User: A phenylalanine sits in a loop between helices of this target, an acyltransferase from Chryseobacterium lacus. How does a 64-residue minibinder meet that site?

Target: MNTFLLYLTNHFVKCLPSSRFFGLRRFLYSKCGVQIGKNTKLMNIRISTAGQIIIGDNTFIGENTYITGGRCTIEIGKNCDISHNVTITSGTHEMEPENIRMAGKDICRKIKIDDGVWIGIGSIILPGVIIGNKAVIAAGSVVTKDVPPYSIVGGNPAKIIKKYNTDEKKWEKILR

Starting binder: SDDDSEEARRRRRMYRRMIRGFRPILLAMGGDPDAVNRALAAIMRRVDANDIDDDELEELLLSN

Predicted structure:
């Protein structure tokens, strides 16, 4: 990751109308070192990490979405819809109750968002999470654990609300 | 009408900001300062003459 060019790019894209100039955003973040697939559309987002970022083909990432963390990989698959004001962070700390600060050693845990995932507006994806293909993250959710494929999760912390039954071709409600 | 003229003025202001903001990016990517200045000045002249749209501006910026 070219972190100086990334800093310049994050500031420059704020000058663009968020629903225009998608090719220019893809070009600039690619020059920073982000791997970006074909036809992927980025609105005015911000990226603040030196780690590897991979975004597949035909993915949409909405306005003010923030991708940050340590040097771990953040991978977003193809055909994803990530809405506005989403936070994706790989960075955290070990908890160290024996130290002066509870926030101890800086660590990161990779994130994988598989193909066809839909992440609703205002959601937070925490370090180490794997979101399975075709999963749905309800708006305003805080995802702290892996999400199975074809599942709808919601809340803080996010819990499974529904699972798609592939034999019946129906969404089935999961009781708490 | 004033609405049509105001919209054109707003678009030109946005394009000018984009061109000015793009200069440090081109320099950071290793562009020669004199060549960068000449290329952006040529684009700026088209903006000032109202002789450019979003797709053309994007194409010109991507070609540097």
């Amino acid at each position: 990751m070219n972190t100086f060019l990334l800093y310049l790019t994050n500031h420059f894209v704020k000058c663009l109308p968020s629903s225009r100039f998608f090719g220019l955003r893809r070009f600039l973040y690619s020059k920073c070192g982000v791997q970006i697939g074909k036809n992927t559309k980025l609105m005015n987002i911000r990226i603040s990490t030196a780690g590897q970022i991979i975004i597949g083909d035909n993915t949409f990432i909405g306005e003010n979405t923030y991708i940050t963390g340590g040097r771990c990989t953040i991978e977003i698959g193809k055909n994803c819809d990530i809405s506005h004001n989403v936070t994706i962070t790989s960075g955290t700390h070990e908890m160290e109750p024996e130290n002066i600060r509870m926030a101890g050693k800086d660590i990161c845990r990779k994130i994988k968002i598989d193909d066809g995932v839909w992440i609703g507006i205002g959601s937070i994806i925490l370090p180490g999470v794997i979101i399975g293909n075709k999963a749905v993250i309800a708006a305003g959710s805080v995802v702290t654990k892996d999400v199975p494929p074809y599942s709808i999760v919601g809340g803080n912390p996010a819990k499974i609300i529904k699972k798609y039954n592939t034999d019946e071709k129906k969404w089935e409600k999961i009781l708490r | 009408s004033d609405d049509d003229s105001e919209e054109a003025r707003r678009r030109r202001r946005m394009y000018r900001r984009m061109i000015r903001g793009f200069r440090p990016i081109l320099l950071a990517m290793g562009g020669d300062p004199d060549a960068v200045n000449r290329a952006l000045a040529a684009i700026m002249r088209r903006v000032d003459a109202n002789d450019i749209d979003d797709d053309e501006l994007e194409e010109l910026l991507l070609s540097n």

Advisor: All structures and binding effects here are computed, and none has been checked by experiment. That loop residue is the target's Phe21, touched by the binder's Met18, Asp54, Leu57 and Glu58. The binder's first helix lays Phe22, Ile25 and Met29 against the target's largely hydrophobic helices, while its third brings Leu61 and Leu62 to the target's Leu24. This is the initial working design.

User: What does M18F/E58F do?

Advisor: It ranks far worse. In the working design, Met18 rests on the target's Leu16 and Phe21, and Glu58 hydrogen-bonds to the backbone of the target's Gly23 and Leu24. Phenylalanine cannot make those bonds, a likely cost, but the variant has no reliable pose to inspect.

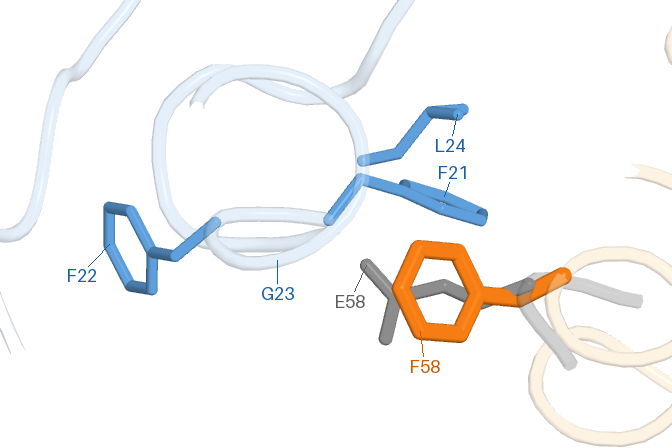
E58F beside target Phe21, Phe22, Gly23 and Leu24, with the old side chain gray, the new one orange and target residues blue. These views use one predicted model apiece and draw its polar contacts as dashes; a bond that most other predictions lack is treated as absent in the text.

User: And E58N/L62Y?

Advisor: Predicted binding is greatly reduced, and the binder's placement becomes uncertain. Asparagine is shorter than glutamate and uncharged, while tyrosine puts a bulky ring and a hydroxyl where Leu62 meets the target's Leu24 and Phe27.

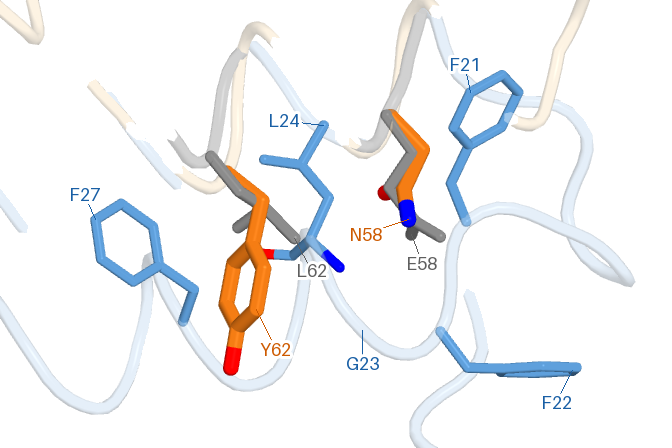
E58N/L62Y near target Phe21, Gly23, Leu24 and Phe27.

User: How about E58N/L62M?

Advisor: This variant comes out behind in the prediction, though less severely. Met62 keeps leucine's partners. Asn58 still touches the target's Phe21 and bonds to the Leu24 backbone, but loses the bond to Gly23. Since only position 62 differs from the previous variant, flexible methionine appears to fit there better than tyrosine.

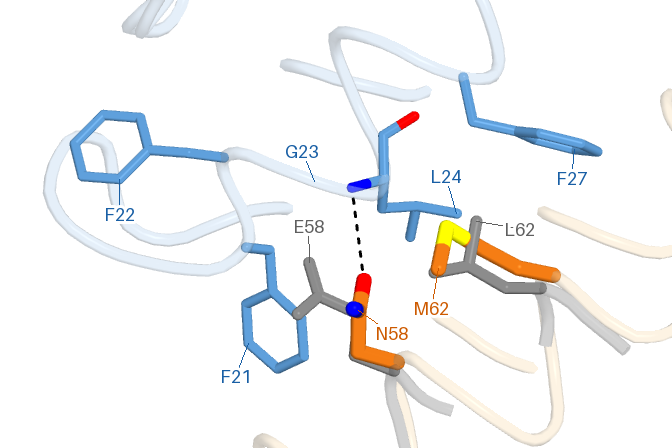
E58N/L62M near target Phe21, Gly23, Leu24 and Phe27.

User: What happens with E58F/L61M?

Advisor: It is far inferior by the score, with no dependable pose. Methionine is a mild replacement for Leu61, which lies against the target's Leu24, so suspicion falls again on losing the Glu58 carboxylate, although neither substitution is isolated.

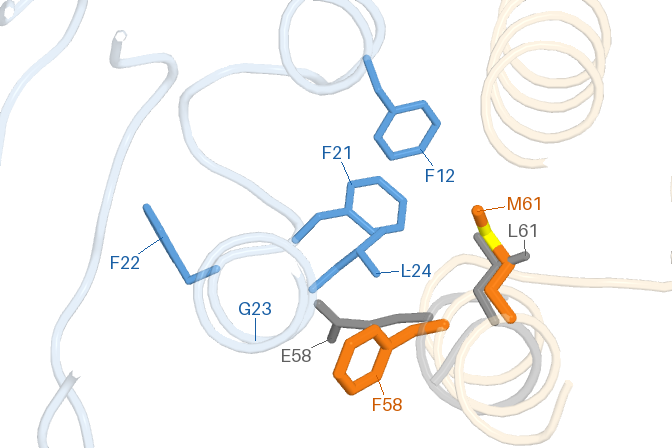
E58F/L61M with target Phe12, Phe21, Gly23 and Leu24.

User: And M18E/D54T?

Advisor: The pair is predicted to weaken binding sharply, leaving the arrangement unresolved. Glutamate brings a charge to where Met18 meets the target's nonpolar Leu16 and Phe21. Threonine cannot reproduce the salt bridge from Asp54 to the target's Arg20. Either could be responsible.

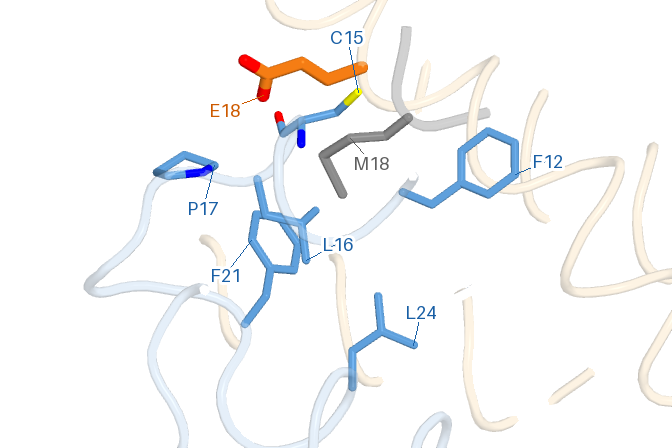
M18E among target Phe12, Leu16, Pro17 and Phe21.

User: What about G21I/E58L?

Advisor: It ranks much worse and finds no convincing position on the target. The binder's Gly21 only grazes the target's Phe12, and there may be little room for a side chain. Leucine at 58 is near glutamate in size but cannot hydrogen-bond to the target's backbone.

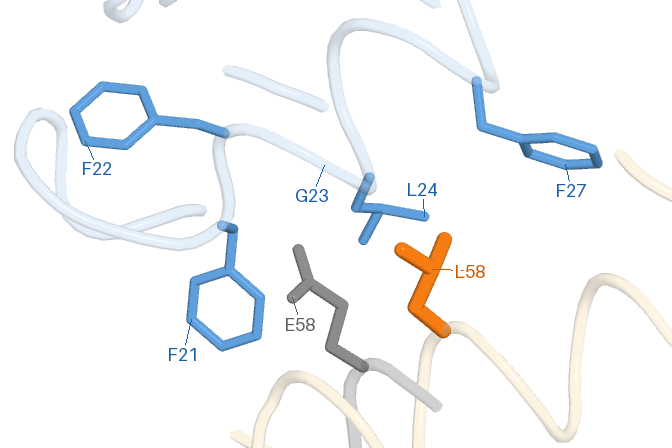
E58L beside target Phe21, Phe22, Gly23 and Leu24.

User: How does G21Y/L62H fare?

Advisor: It falls far behind in the prediction, without a trustworthy pose. Tyrosine could crowd the spot beside the target's Phe12, and histidine is a polar partner for the target's Leu24 and Phe27. These explanations remain inferences.

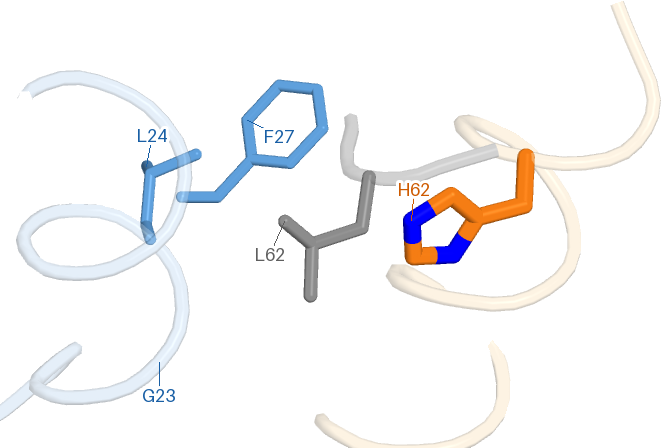
L62H laid onto the earlier design's pose, with target Gly23, Leu24 and Phe27.

User: What does D3P/P24I do?

Advisor: Predicted binding is improved, and this becomes the working design. Binder position 3 lies in a loop with no lasting target contact, and Ile24 only brushes the target's Leu8, as proline did. Removing proline from the first helix may regularize it, though the credit cannot be divided.

Contacts shift elsewhere. Glu58 adds a hydrogen bond to the backbone of the target's Phe22 while losing its packing against Leu24. The binder's Phe22 reaches the target's Phe27, Leu62 reaches Gly23, and the binder's Ala28 leaves the target's Phe4.

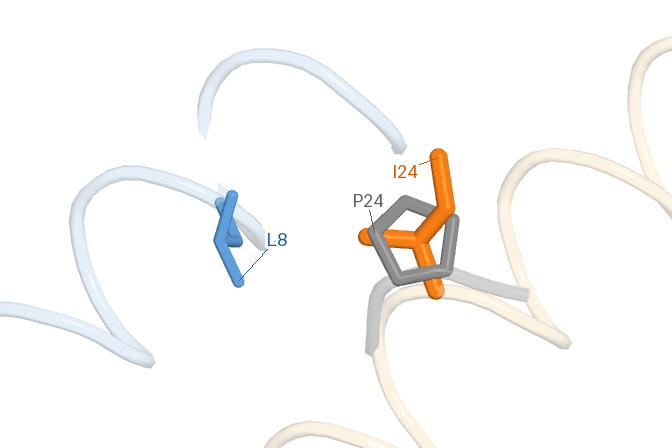
P24I next to target Leu8.

User: And F22A/L57Q?

Advisor: It ranks far worse than the new working design, with no settled pose. The binder's Phe22 sits among the target's Phe12, Leu24, Phe27 and Leu28, a hollow that alanine probably leaves empty. Glutamine also replaces Leu57's nonpolar contact with the target's Phe21 with a polar side chain.

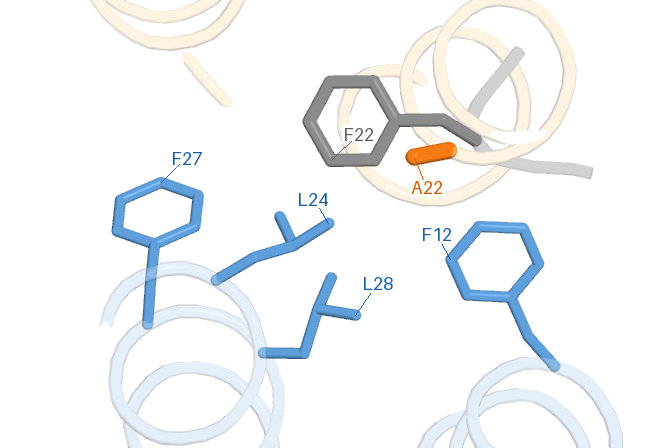
F22A amid target Phe12, Leu24, Phe27 and Leu28.

User: What comes of F22Y/E58D?

Advisor: Predicted binding is greatly reduced. Tyr22 keeps the target's Phe12, Leu24 and Leu28 but loses Phe27, and its hydroxyl may suit these oily surroundings poorly. Asp58 retains the charge, yet bonds only to the target's Leu24 backbone, losing Phe22 and Gly23. As with asparagine, the shorter reach seems to matter.

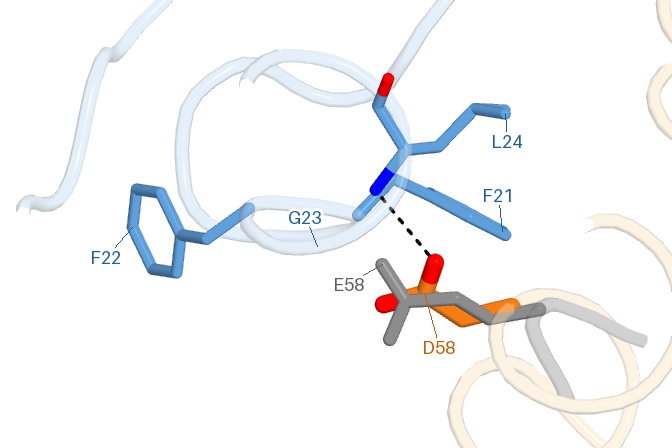
E58D beside target Phe21, Phe22, Gly23 and Leu24.

User: How about D48E/N64I?

Advisor: It is superior by the score and is carried forward as the working design. Neither binder position, 48 in the second helix or 64 at the chain's end, touches the target consistently before or after. Glutamate generally favors helices more than aspartate does, but the contacts do not explain the gain.

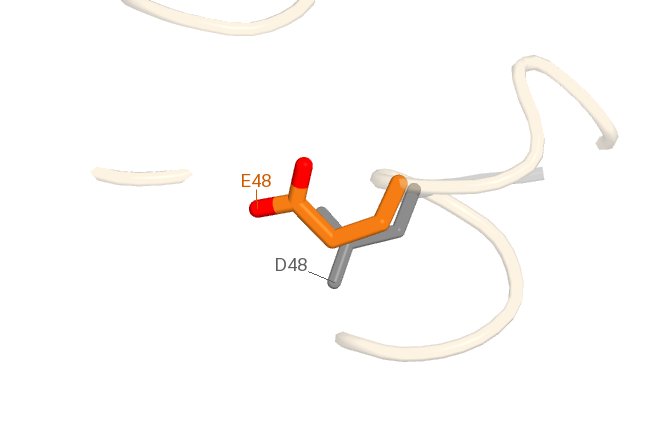
D48E, with no target residue close enough to be drawn.

User: And R20A/M29A?

Advisor: This variant ranks worse. The binder's Arg20 has no regular target partner, nor does its replacement. Met29 spans the target's Leu5 and Lys31, whereas alanine reaches only Leu5, and Leu57 also loses the target's Phe21. Thinner packing plausibly accounts for the decline.

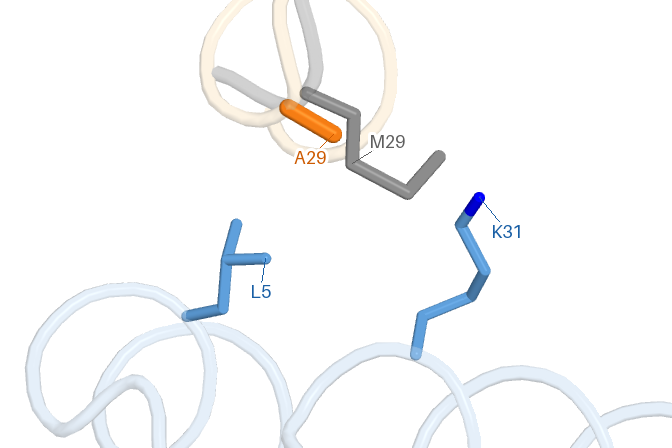
M29A with target Leu5 and Lys31.

User: What does I25V/D54S do?

Advisor: It is predicted to weaken binding. Ile25 touches the target's Leu8, Phe12 and Leu28, while the smaller valine keeps only Phe12. Ser54 stays against the target's Phe21 but gives up the salt bridge to Arg20. A new contact between Met18 and the target's Cys15 apparently does not compensate.

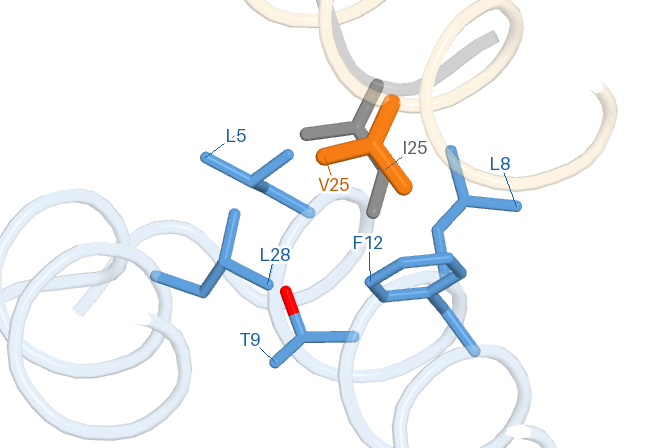
I25V among target Leu8, Phe12 and Leu28.

User: What about Y15E/R17Q?

Advisor: It comes out behind in the prediction. The binder's Tyr15 skims the target's Phe21, and glutamate loses that light touch. Binder position 17 stays clear of the target with either residue. So small a contact change explains little, and effects within the binder's helix may contribute.

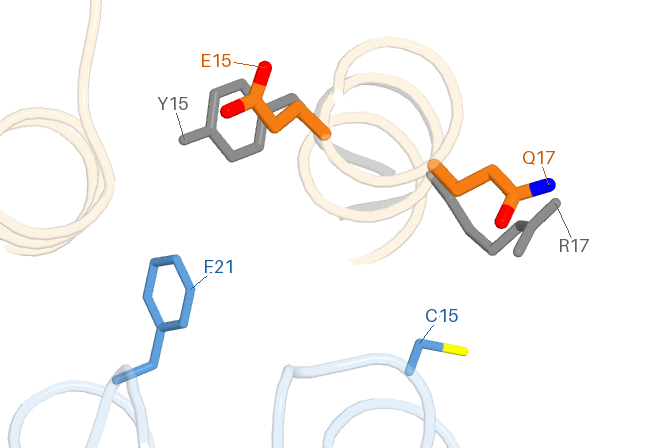
Y15E/R17Q near target Cys15 and Phe21.

User: And I25V/L57Q?

Advisor: It is far inferior by the score, and its pose is unreliable. Valine again shortens a side chain facing the target's Leu8, Phe12 and Leu28. The drop exceeds that with I25V/D54S, suggesting that glutamine at 57, beside the target's Phe21, costs more than serine at 54 in this setting.

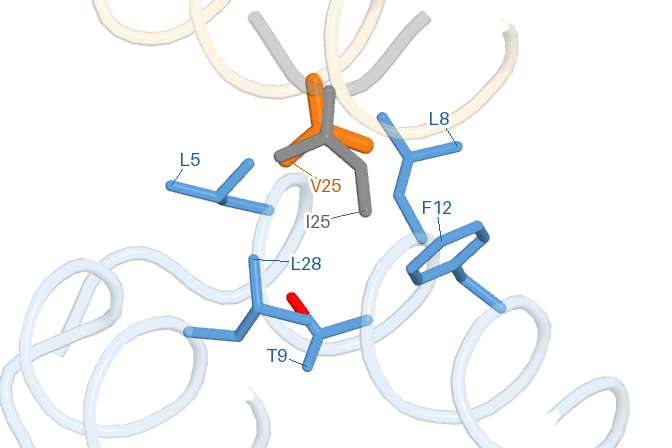
I25V with target Leu5, Leu8, Thr9, Phe12 and Leu28.

User: How does F22V/D54Q fare?

Advisor: It ranks far worse, with no clear placement. Valine is hydrophobic but probably too small to replace the ring against the target's Phe12, Leu24 and Leu28. Glutamine lacks the charge that pairs Asp54 with the target's Arg20.

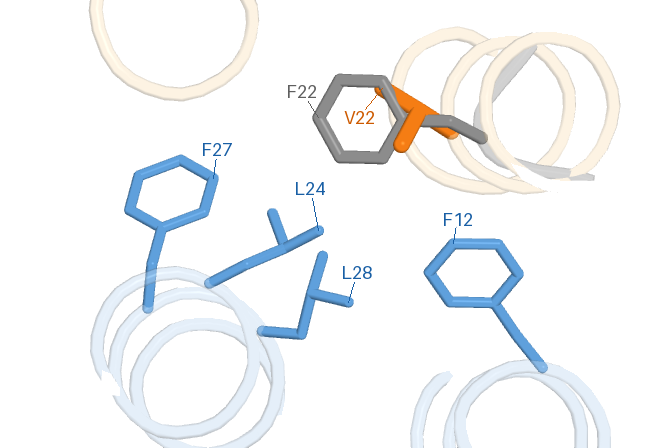
F22V amid target Phe12, Leu24, Phe27 and Leu28.

User: Which design is best overall?

Advisor: The one carrying D3P/P24I/D48E/N64I. It ranks better than the start and has a confidently predicted interface, in which Ile24 now rests on the target's Leu8 and the main starting contacts remain.

Final binder: SDPDSEEARRRRRMYRRMIRGFRIILLAMGGDPDAVNRALAAIMRRVEANDIDDDELEELLLSI

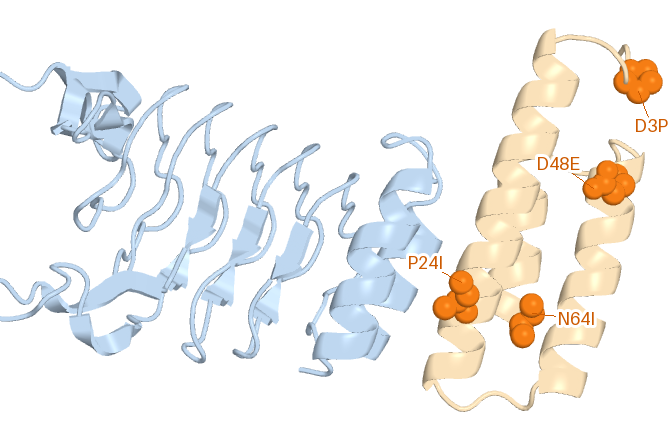
The final complex, with the target pale blue, the binder pale orange and side chains that differ from the start as orange spheres.

User: So what does this target want from a binder?

Advisor: The predictions favor full hydrophobic coverage of its helices: phenylalanine at binder position 22 against the target's Phe12, Leu24 and Leu28, isoleucine at 25 against Leu8, Phe12 and Leu28, and methionine at 29 reaching Leu5 and Lys31. The binder's Met18 and Leu57 flank the target's Phe21, and Leu61 and Leu62 cover its Leu24. Two acids complete the interface: Asp54 pairs with the target's Arg20, and Glu58 has the length to bond with the target's backbone from Phe22 to Leu24. Every variant replacing either acid ranks worse.

The predictions argue against shrinking the hydrophobic side chains, making them polar, or adding bulk at binder position 21. The gains come from substitutions at or beyond the edge of the interface, including removal of a helical proline. Because all substitutions come in pairs, these preferences for individual positions remain inferences.